# Editing a minibinder against an RNA 2',3'-cyclic phosphodiesterase

Our target was the RNA 2',3'-cyclic phosphodiesterase from Marinobacter.

Target sequence: MPKLFFGLEIPETIKPDLLRVQKPVDGARWQNEQQLHLTLAFLGQVDEHRVALACDLARKVTAPPCELDVRGVGCFGSPDHPKILWAGVTPEQALSELQQSLAAQLISGGFKLKNQPFKPHITLSRFRARAGSVAAMLKAHENTAFGTLPVNDFVLFESTPRPEGSVYTVLERFVLAH

Starting binder: MLTLKERAEQFLEENGFDVNMLSDDVEFYDGEDGELAYHVFYDGMLYSAIYVYLKNDEFVKIER

The predicted pose of the binder on its target:
């Protein structure tokens, strides 16, 4: 069963600055250039026959294109016991219409989604248990500007596990229209 | 014969986790008493990691 999520691709123009955040931290599992993305909706494992349904629902999404400023570094977990290090986007609300429309369509088709606040972010690293602190990195990058993320489309990703990390493959692209 | 990943997923399921919603970002197991970590995505947003502990080839603990 393929593992799927909807998300945004990261422009090549901003990837170098995102990758430059990387520094040695115990237990860090840094994302590489091909792994950077912004998740809109995580579907998990999906039966093969339901992939076409997910795409049909995504085609019904209505939201305006927008433009995000990729800025600042935060973490999930705590600075001294991090779970995820991420780059933020502003304004976060610019993605609300897109995310809400997509979530509503997917739920209408019987997909299960978590009822949690949407926090848009670009994962830079995941961490093993008992990882080192990221407090210095958070302070250093509190207001770092990484560049612009134009949102003119979104994509369906397949996540494929590999020994060296997950590979994300674009299965379909959904262009936003006014 | 189940893989170590499949055994860990079974253990998580028995403890109330929805294994279909787990990410593929699985930390390497590298020893008999090593650590397994599964990153869990809930709707693509939040958590983070669930750490599954193995001791003497028996799953003994889940940590969030």
């Amino acid at each position: 069963m393929p593992k799927l999520f909807f998300g945004l691709e990261i422009p090549e123009t901003i990837k170098p600055d995102l990758l430059r955040v990387q520094k040695p931290v115990d237990g860090a599992r840094w994302q590489n250039e091909q792994q950077l993305h912004l998740t809109l909706a995580f579907l998990g494992q999906v039966d093969e026959h339901r992939v076409a349904l997910a795409c049909d629902l995504a085609r019904k999404v209505t939201a305006p294109p927008c433009e995000l400023d990729v800025r600042g570094v935060g973490c999930f977990g705590s600075p001294d016991h991090p779970k995820i290090l991420w780059a933020g986007v502003t304004p976060e609300q610019a993605l609300s219409e897109l995310q809400q429309s997509l979530a509503a369509q997917l739920i209408s088709g019987g997909f299960k989604l978590k009822n949690q606040p949407f926090k848009p972010h670009i994962t830079l690293s995941r961490f093993r248990a008992r990882a080192g602190s990221v407090a210095a990195m958070l302070k250093a990058h509190e207001n770092t500007a990484f560049g612009t993320l134009p949102v003119n489309d979104f994509v369906l990703f397949e996540s494929t596990p590999r020994p060296e990390g997950s590979v994300y493959t674009v299965l379909e692209r959904f262009v936003l229209a006014h | 014969m189940l893989t170590l990943k499949e055994r860990a997923e079974q253990f998580l399921e028995e403890n109330g986790f929805d294994v279909n919603m787990l990410s593929d970002d699985v930390e390497f197991y590298d020893g008999e008493d090593g650590e397994l970590a599964y990153h869990v995505f809930y709707d693509g947003m939040l958590y983070s990691a669930i750490y599954v502990y193995l001791k003497n080839d028996e799953f003994v603990k889940i940590e969030r």

Every structure and outcome you will meet here was computed, and none was measured in an experiment.

## Step 1: D25T/F41I

D25T/F41I left the binder neither more nor less potent at binding the target, as predicted. Its loop residue Asp25 had formed a salt bridge with the target's Arg126, and Phe41, on its second strand, had rested against the same arginine. Threonine held no steady contact, and isoleucine only grazed Arg126.

So why was there no penalty? The pose shifted, and the binder's Asp24 left the target's Lys3 to pair with Arg126, which may have compensated. The starting design remained the incumbent, our best so far.

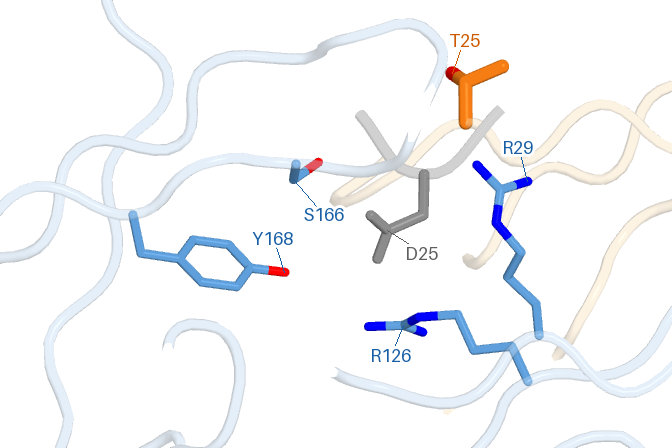
D25T near the target's Arg29, Arg126, Ser166 and Tyr168, with the old side chain in gray, the new one in orange and target residues in blue. Each close-up shows one of several predicted models, with close polar atoms joined by dashes; the discussion ignores those that don't recur across predictions.

## Step 2: E35M

Variant E35M was annotated as affinity-preserving in the prediction. In a binder loop, Glu35 had paired with the target's Arg130. Methionine, having no charge, gave up that salt bridge and lay against the target's Ala129. A little nonpolar contact seems to have been a fair trade, and the incumbent stayed.

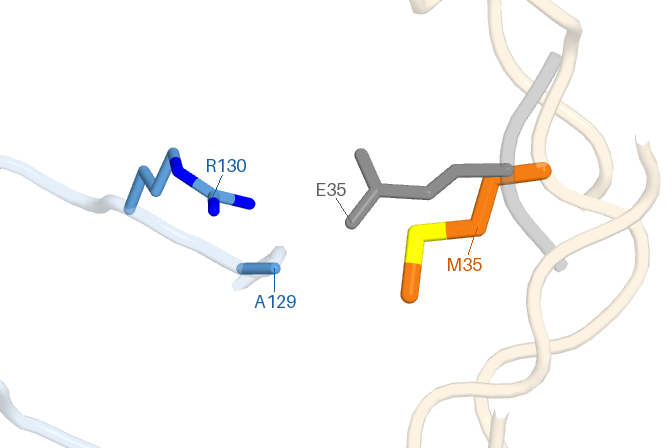
E35M beside the target's Ala129 and Arg130.

## Step 3: Y42W

Next came Y42W, and the predicted verdict was a large gain. Tyr42, on the binder's second strand, had leaned on the target's Lys114. Tryptophan lay against the target's Arg126 instead, and the backbone of the binder's Val19 picked up a hydrogen bond to the target's Lys3.

An indole ring offers a broad face to an arginine side chain, so a better seat against Arg126 is a plausible explanation. Y42W became the incumbent.

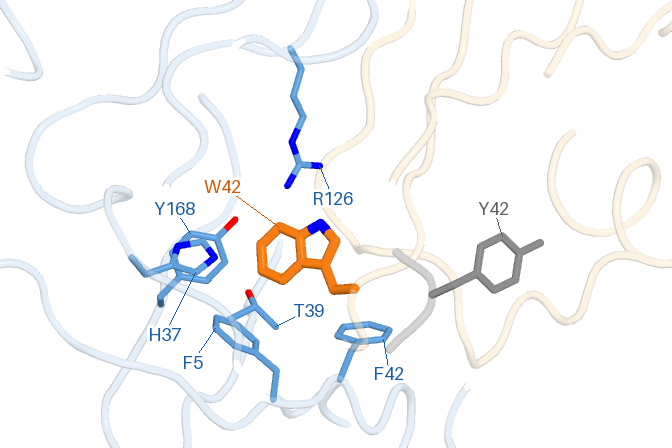
Y42W, with the old binder laid onto the new pose, among the target's Phe5, His37, Thr39, Phe42, Arg126 and Tyr168.

## Step 4: Y51L

Y51L was predicted to render the binder far less potent at binding the target. From the binder's third strand, Tyr51 had hydrogen-bonded to the backbone of the target's Phe127 and lain along Arg128 and Ala129. With leucine, the complex could not be modelled with confidence, so we had no new contacts to inspect.

Leucine lacks the ring, the reach and the hydroxyl, and any of these may have mattered. We kept the incumbent.

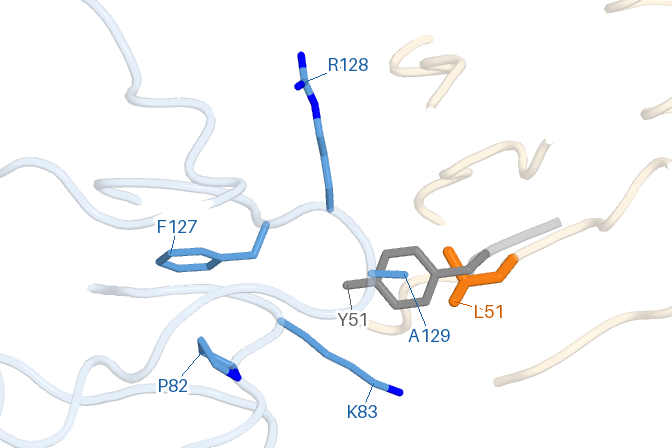
Y51L near the target's Lys83, Phe127, Arg128 and Ala129.

## Step 5: L46G

Variant L46G came out as affinity-enhancing in the prediction. Leu46, in a binder loop, had only brushed the target's Phe76 and Gln116. With glycine there, the backbone formed a hydrogen bond to the target's His121.

Notice that removing a side chain created a contact. Glycine probably let the loop bend or approach more closely. The binder's Glu27 stopped resting on the target's Arg128, and its Ser48 lost a hydrogen bond to the target's Lys83, yet L46G joined Y42W in the incumbent.

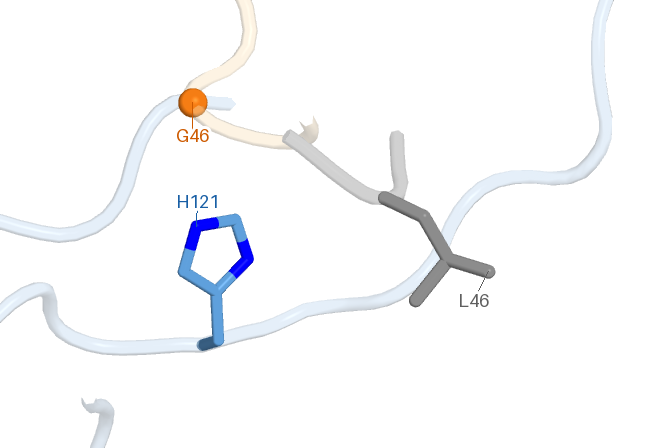
L46G and the target's His121, with the old binder laid onto the new pose.

## Step 6: D25E

For D25E, the computed verdict was neutral. By now the binder's Asp25 formed salt bridges with the target's Arg29 and Arg126. Glutamate kept only the one to Arg126, but it also reached the target's Ser166, touching it and hydrogen-bonding to its backbone. The longer acid apparently exchanged one useful partner for another, and the incumbent held.

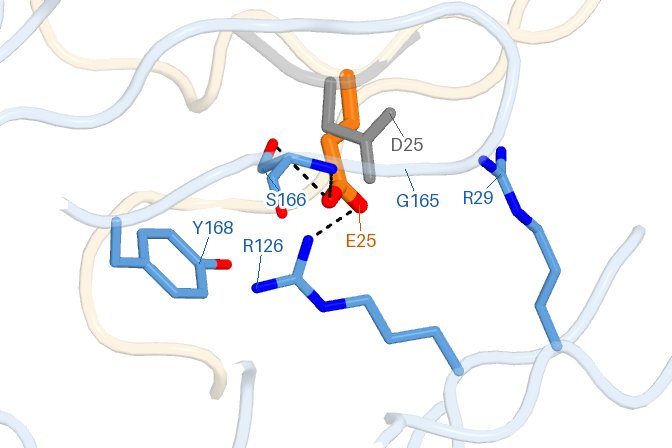
D25E among the target's Arg29, Arg126, Gly165, Ser166 and Tyr168.

## Step 7: L22K

L22K made the binder far less potent in the prediction. Leu22, in a binder loop, had hydrogen-bonded through its backbone to the target's Lys3. The lysine variant yielded no trustworthy model of the complex.

Lysine has the same backbone, so that bond alone doesn't explain the result. A positive charge near Lys3 may have been repelled, or the leucine may have helped shape its own loop. The incumbent was unchanged.

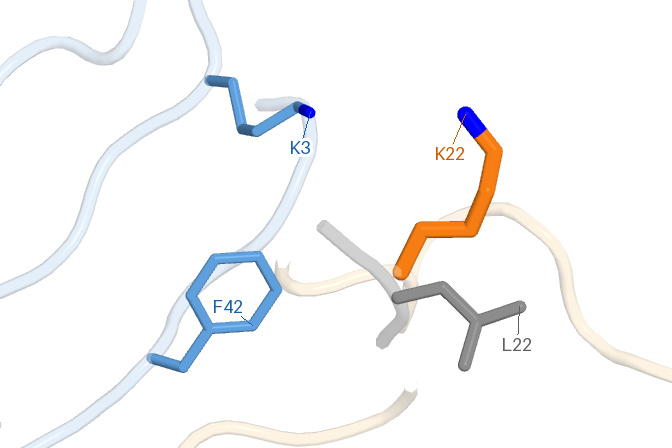
L22K near the target's Lys3 and Phe42.

## Step 8: G44S

Variant G44S was classed as preserving predicted affinity. The binder's loop residue Gly44 had skimmed the target's Thr39 and Phe42, and serine just as lightly skimmed Gln116. Elsewhere, the binder's Tyr29 and Ser48 gained hydrogen bonds, while its Glu27 let go of the target's Arg29 and its Met45 left the target's Phe42. These changes seem to have balanced out, and we stayed with the incumbent.

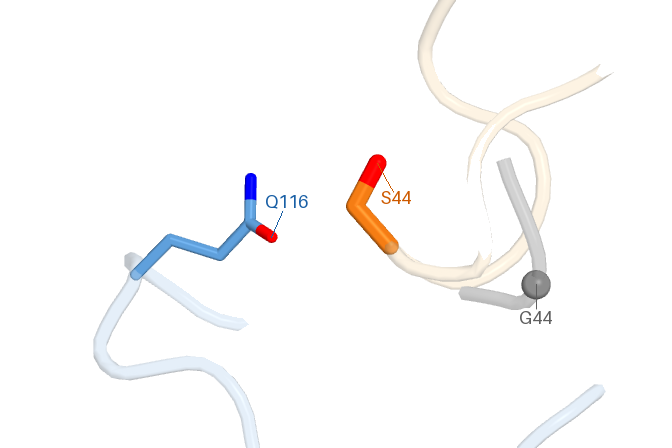
G44S and the target's Gln116, with the old binder laid onto the new pose.

## Step 9: E27D

E27D received a predicted verdict of gain. On the binder's first strand, Glu27 had formed salt bridges with the target's Arg29 and Arg128. Aspartate kept both, and now sat against Arg128 as well as Arg29. The binder's Tyr29 also gained a hydrogen bond to the backbone of the target's Ala129, and its Tyr38 gained one to the target's Arg130.

The charge was the same, so the shorter side chain may have let this face settle more snugly. E27D was carried into the incumbent.

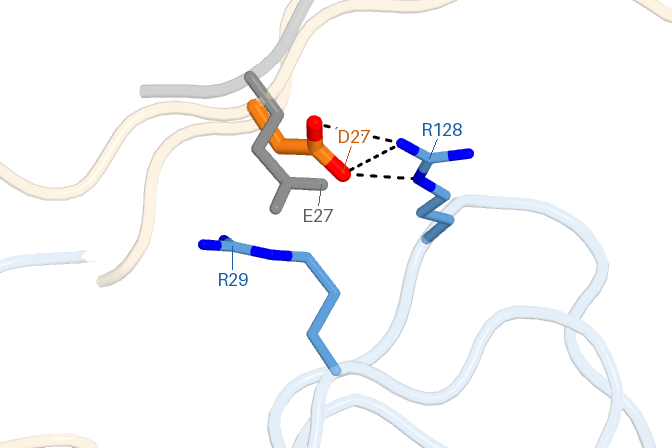
E27D with the target's Arg29 and Arg128.

## Step 10: Y47R

Y47R was expected to render the binder less potent. Tyr47, in the binder loop beside Gly46, had nestled among the target's Phe76, Gln116, Lys119 and His121, hydrogen-bonding to the backbone at Pro117 and Lys119. Arginine kept Phe76, Gln116 and the bond to Pro117, but lost Lys119 and His121. The binder's Tyr38 also came away from the target.

A flexible cation probably filled this site less well than a ring, especially beside a lysine. The incumbent stood.

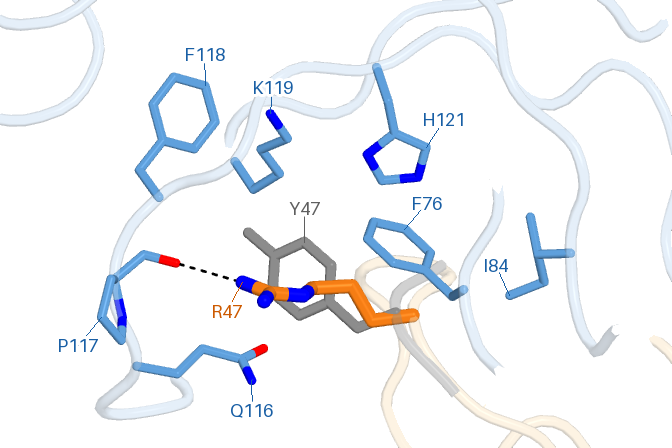
Y47R among the target's Phe76, Gln116, Pro117, Lys119 and His121.

## Step 11: Y29L

Variant Y29L was annotated as strongly affinity-lowering in the prediction. Tyr29, on the binder's first strand, had lain against the target's Arg128 and hydrogen-bonded to the backbone of Ala129. Leucine still touched Arg128 but had no hydroxyl for that bond. The binder's Tyr38 lost its bond to the target's Arg130, and its Asp24 slipped from the target's Ser159 and Ser166, despite new contacts elsewhere.

Simply touching Arg128 seems to have been too little, perhaps because a flat ring suits arginine better. We kept the incumbent.

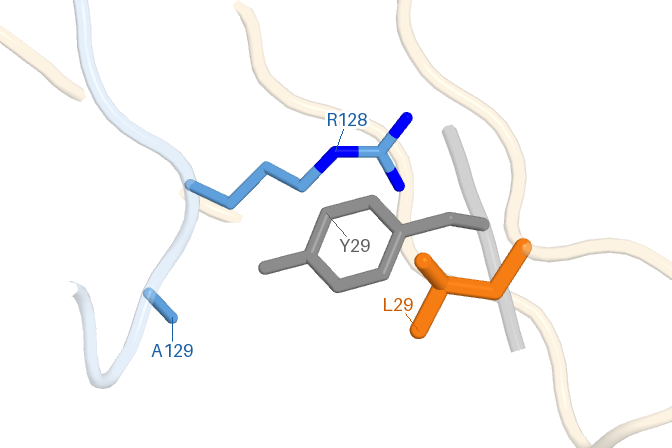
Y29L beside the target's Arg128 and Ala129.

## Step 12: A49N

For A49N, the predicted verdict was a loss. Ala49, on the binder's third strand, had sat against the target's Lys83 and hydrogen-bonded to it through the backbone. Asparagine made only glancing contact with Lys83 and Phe127. The larger, polar side chain may have prevented the close approach that alanine allowed. This replacement was not adopted.

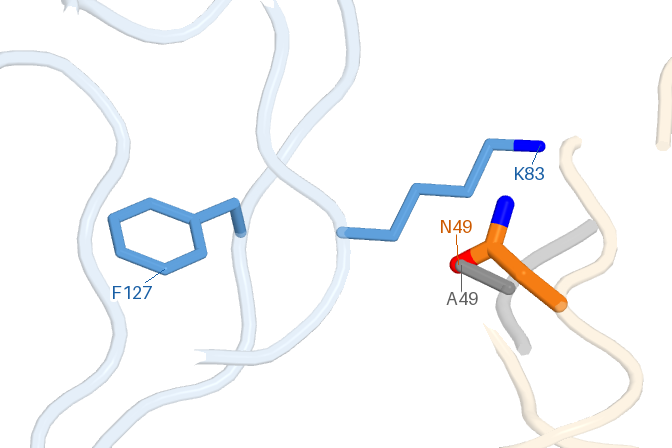
A49N near the target's Lys83 and Phe127.

## Step 13: N20K

N20K rendered the binder neither more nor less potent in the model. The binder's loop residue Asn20 had touched the target's Gly44 and hydrogen-bonded to the backbone of Gln45. Lysine lay against Gln45 and bonded to it backbone to backbone, which needs no particular side chain and may explain the tolerance. The binder's Asp43 lost its salt bridge to the target's Lys114, a few other contacts appeared, and the incumbent remained.

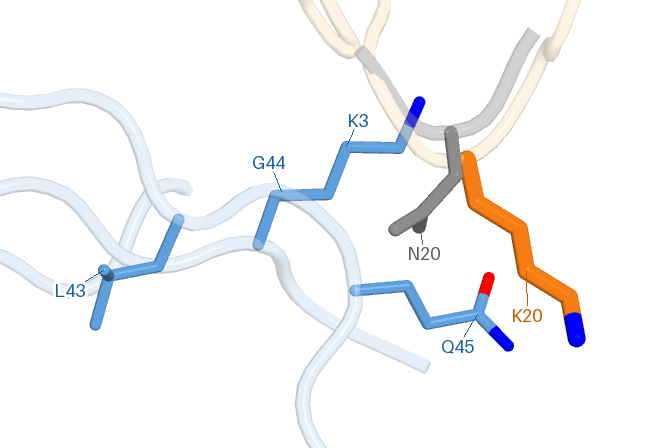
N20K near the target's Lys3, Leu43, Gly44 and Gln45.

## Step 14: D27Q/A37P

Variant D27Q/A37P was predicted to be affinity-enhancing. At binder position 27, glutamine gave up the salt bridges to the target's Arg29 and Arg128, stayed against Arg29, and hydrogen-bonded to the backbone of the target's Pro163. Position 37, in a binder loop, had no steady target contact as either alanine or proline. Meanwhile, the binder's Tyr38 traded its bond to the target's Arg130 for one to the Ala129 backbone, which the binder's Tyr29 released.

Glutamine's new bond may have helped, or proline may have stiffened the loop, but we could not separate the two. Both replacements entered the incumbent.

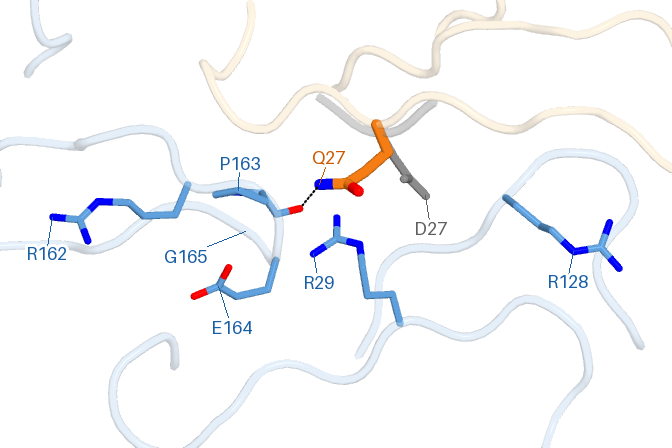
D27Q with the target's Arg29, Arg128 and the loop from Arg162 to Gly165.

## Step 15: D25A/D43E

For D25A/D43E, the computed verdict was a large loss. The binder's Asp25 had paired with the target's Arg29 and Arg126 and bonded through its backbone to Ser166, whereas alanine held no steady contact. In another binder loop, Glu43 kept the salt bridge that Asp43 had made with the target's Lys114. The binder's Asp24 also lost its hydrogen bond to the target's Ser159.

The contacts point toward position 25, though neither replacement was tried alone. Remember that threonine was tolerated there in step 1, but in a different background, where Asp24 took over Arg126. The incumbent stayed.

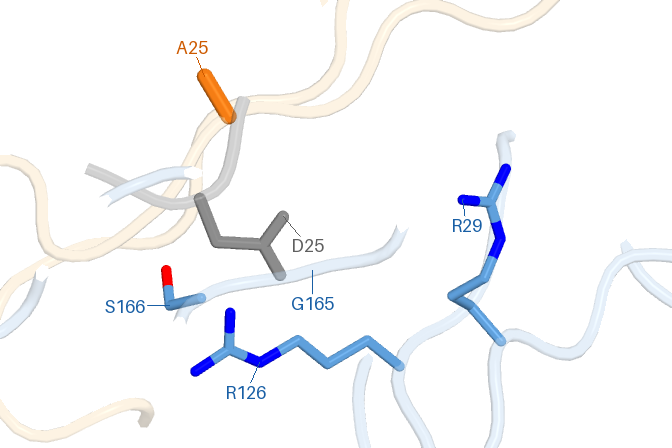
D25A near the target's Arg29, Arg126, Gly165 and Ser166.

## Step 16: E63D

E63D left the binder's predicted potency about the same. Glu63, on its fourth strand, had formed a salt bridge with the target's Arg130, and the shorter aspartate made no lasting contact. That bridge apparently added little, perhaps because the binder's Glu35 and Tyr53 also engaged Arg130. The incumbent was retained.

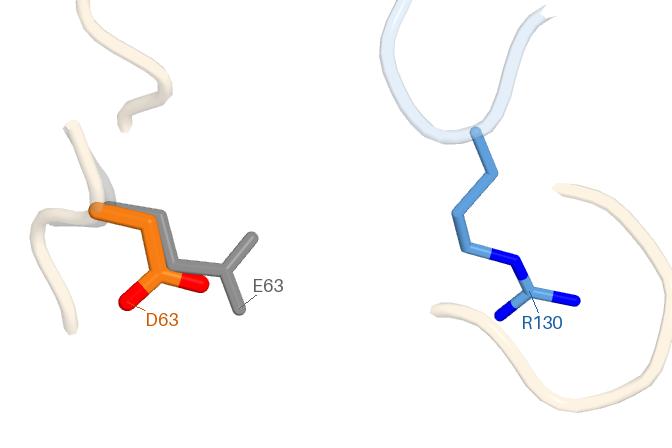
E63D and the target's Arg130.

## The resulting design

The best design was the one from step 14, carrying Y42W/L46G/E27Q/A37P relative to the start. It was predicted to bind far better than the starting binder, with a confidently modelled interface.

Final binder: MLTLKERAEQFLEENGFDVNMLSDDVQFYDGEDGELPYHVFWDGMGYSAIYVYLKNDEFVKIER

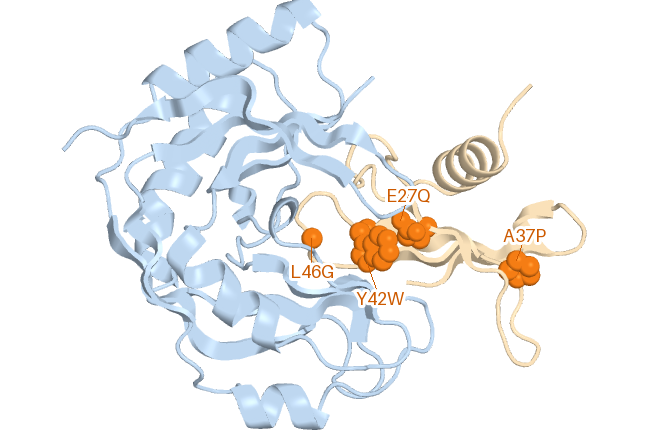
The whole final complex, with the target in pale blue, the binder in pale orange and the side chains that differ from the start as orange spheres.

## What this target wants from a binder

So what should you take home? The predictions favored aromatic side chains on this strongly basic surface. Binder position 42 did best as tryptophan, lying against the target's Ile84, Arg126 and Phe127. Tyrosines were preferred at binder positions 29 and 51, along the target's Arg128 and Ala129, and at 47, among the target's Phe76, Lys119 and His121.

They also favored small residues where the binder came close: glycine at 46, by the target's His121, and alanine at 49, against its Lys83. The binder's Met45 lay along the target's Thr39 to Phe42, though it was never varied.

Charge helped selectively. An acid at binder position 25, facing the target's Arg126, looked the safer choice, while either salt bridge to its Arg130 could be spared on its own. At binder position 27, aspartate beat glutamate, and glutamine did better still when accompanied by Pro37.

Finally, the predictions argued against leucine at binder positions 29 and 51, asparagine at 49, and the pairing D25A/D43E. They also disfavored lysine at 22 and arginine at 47, both near target lysines, although lysine was tolerated at 20.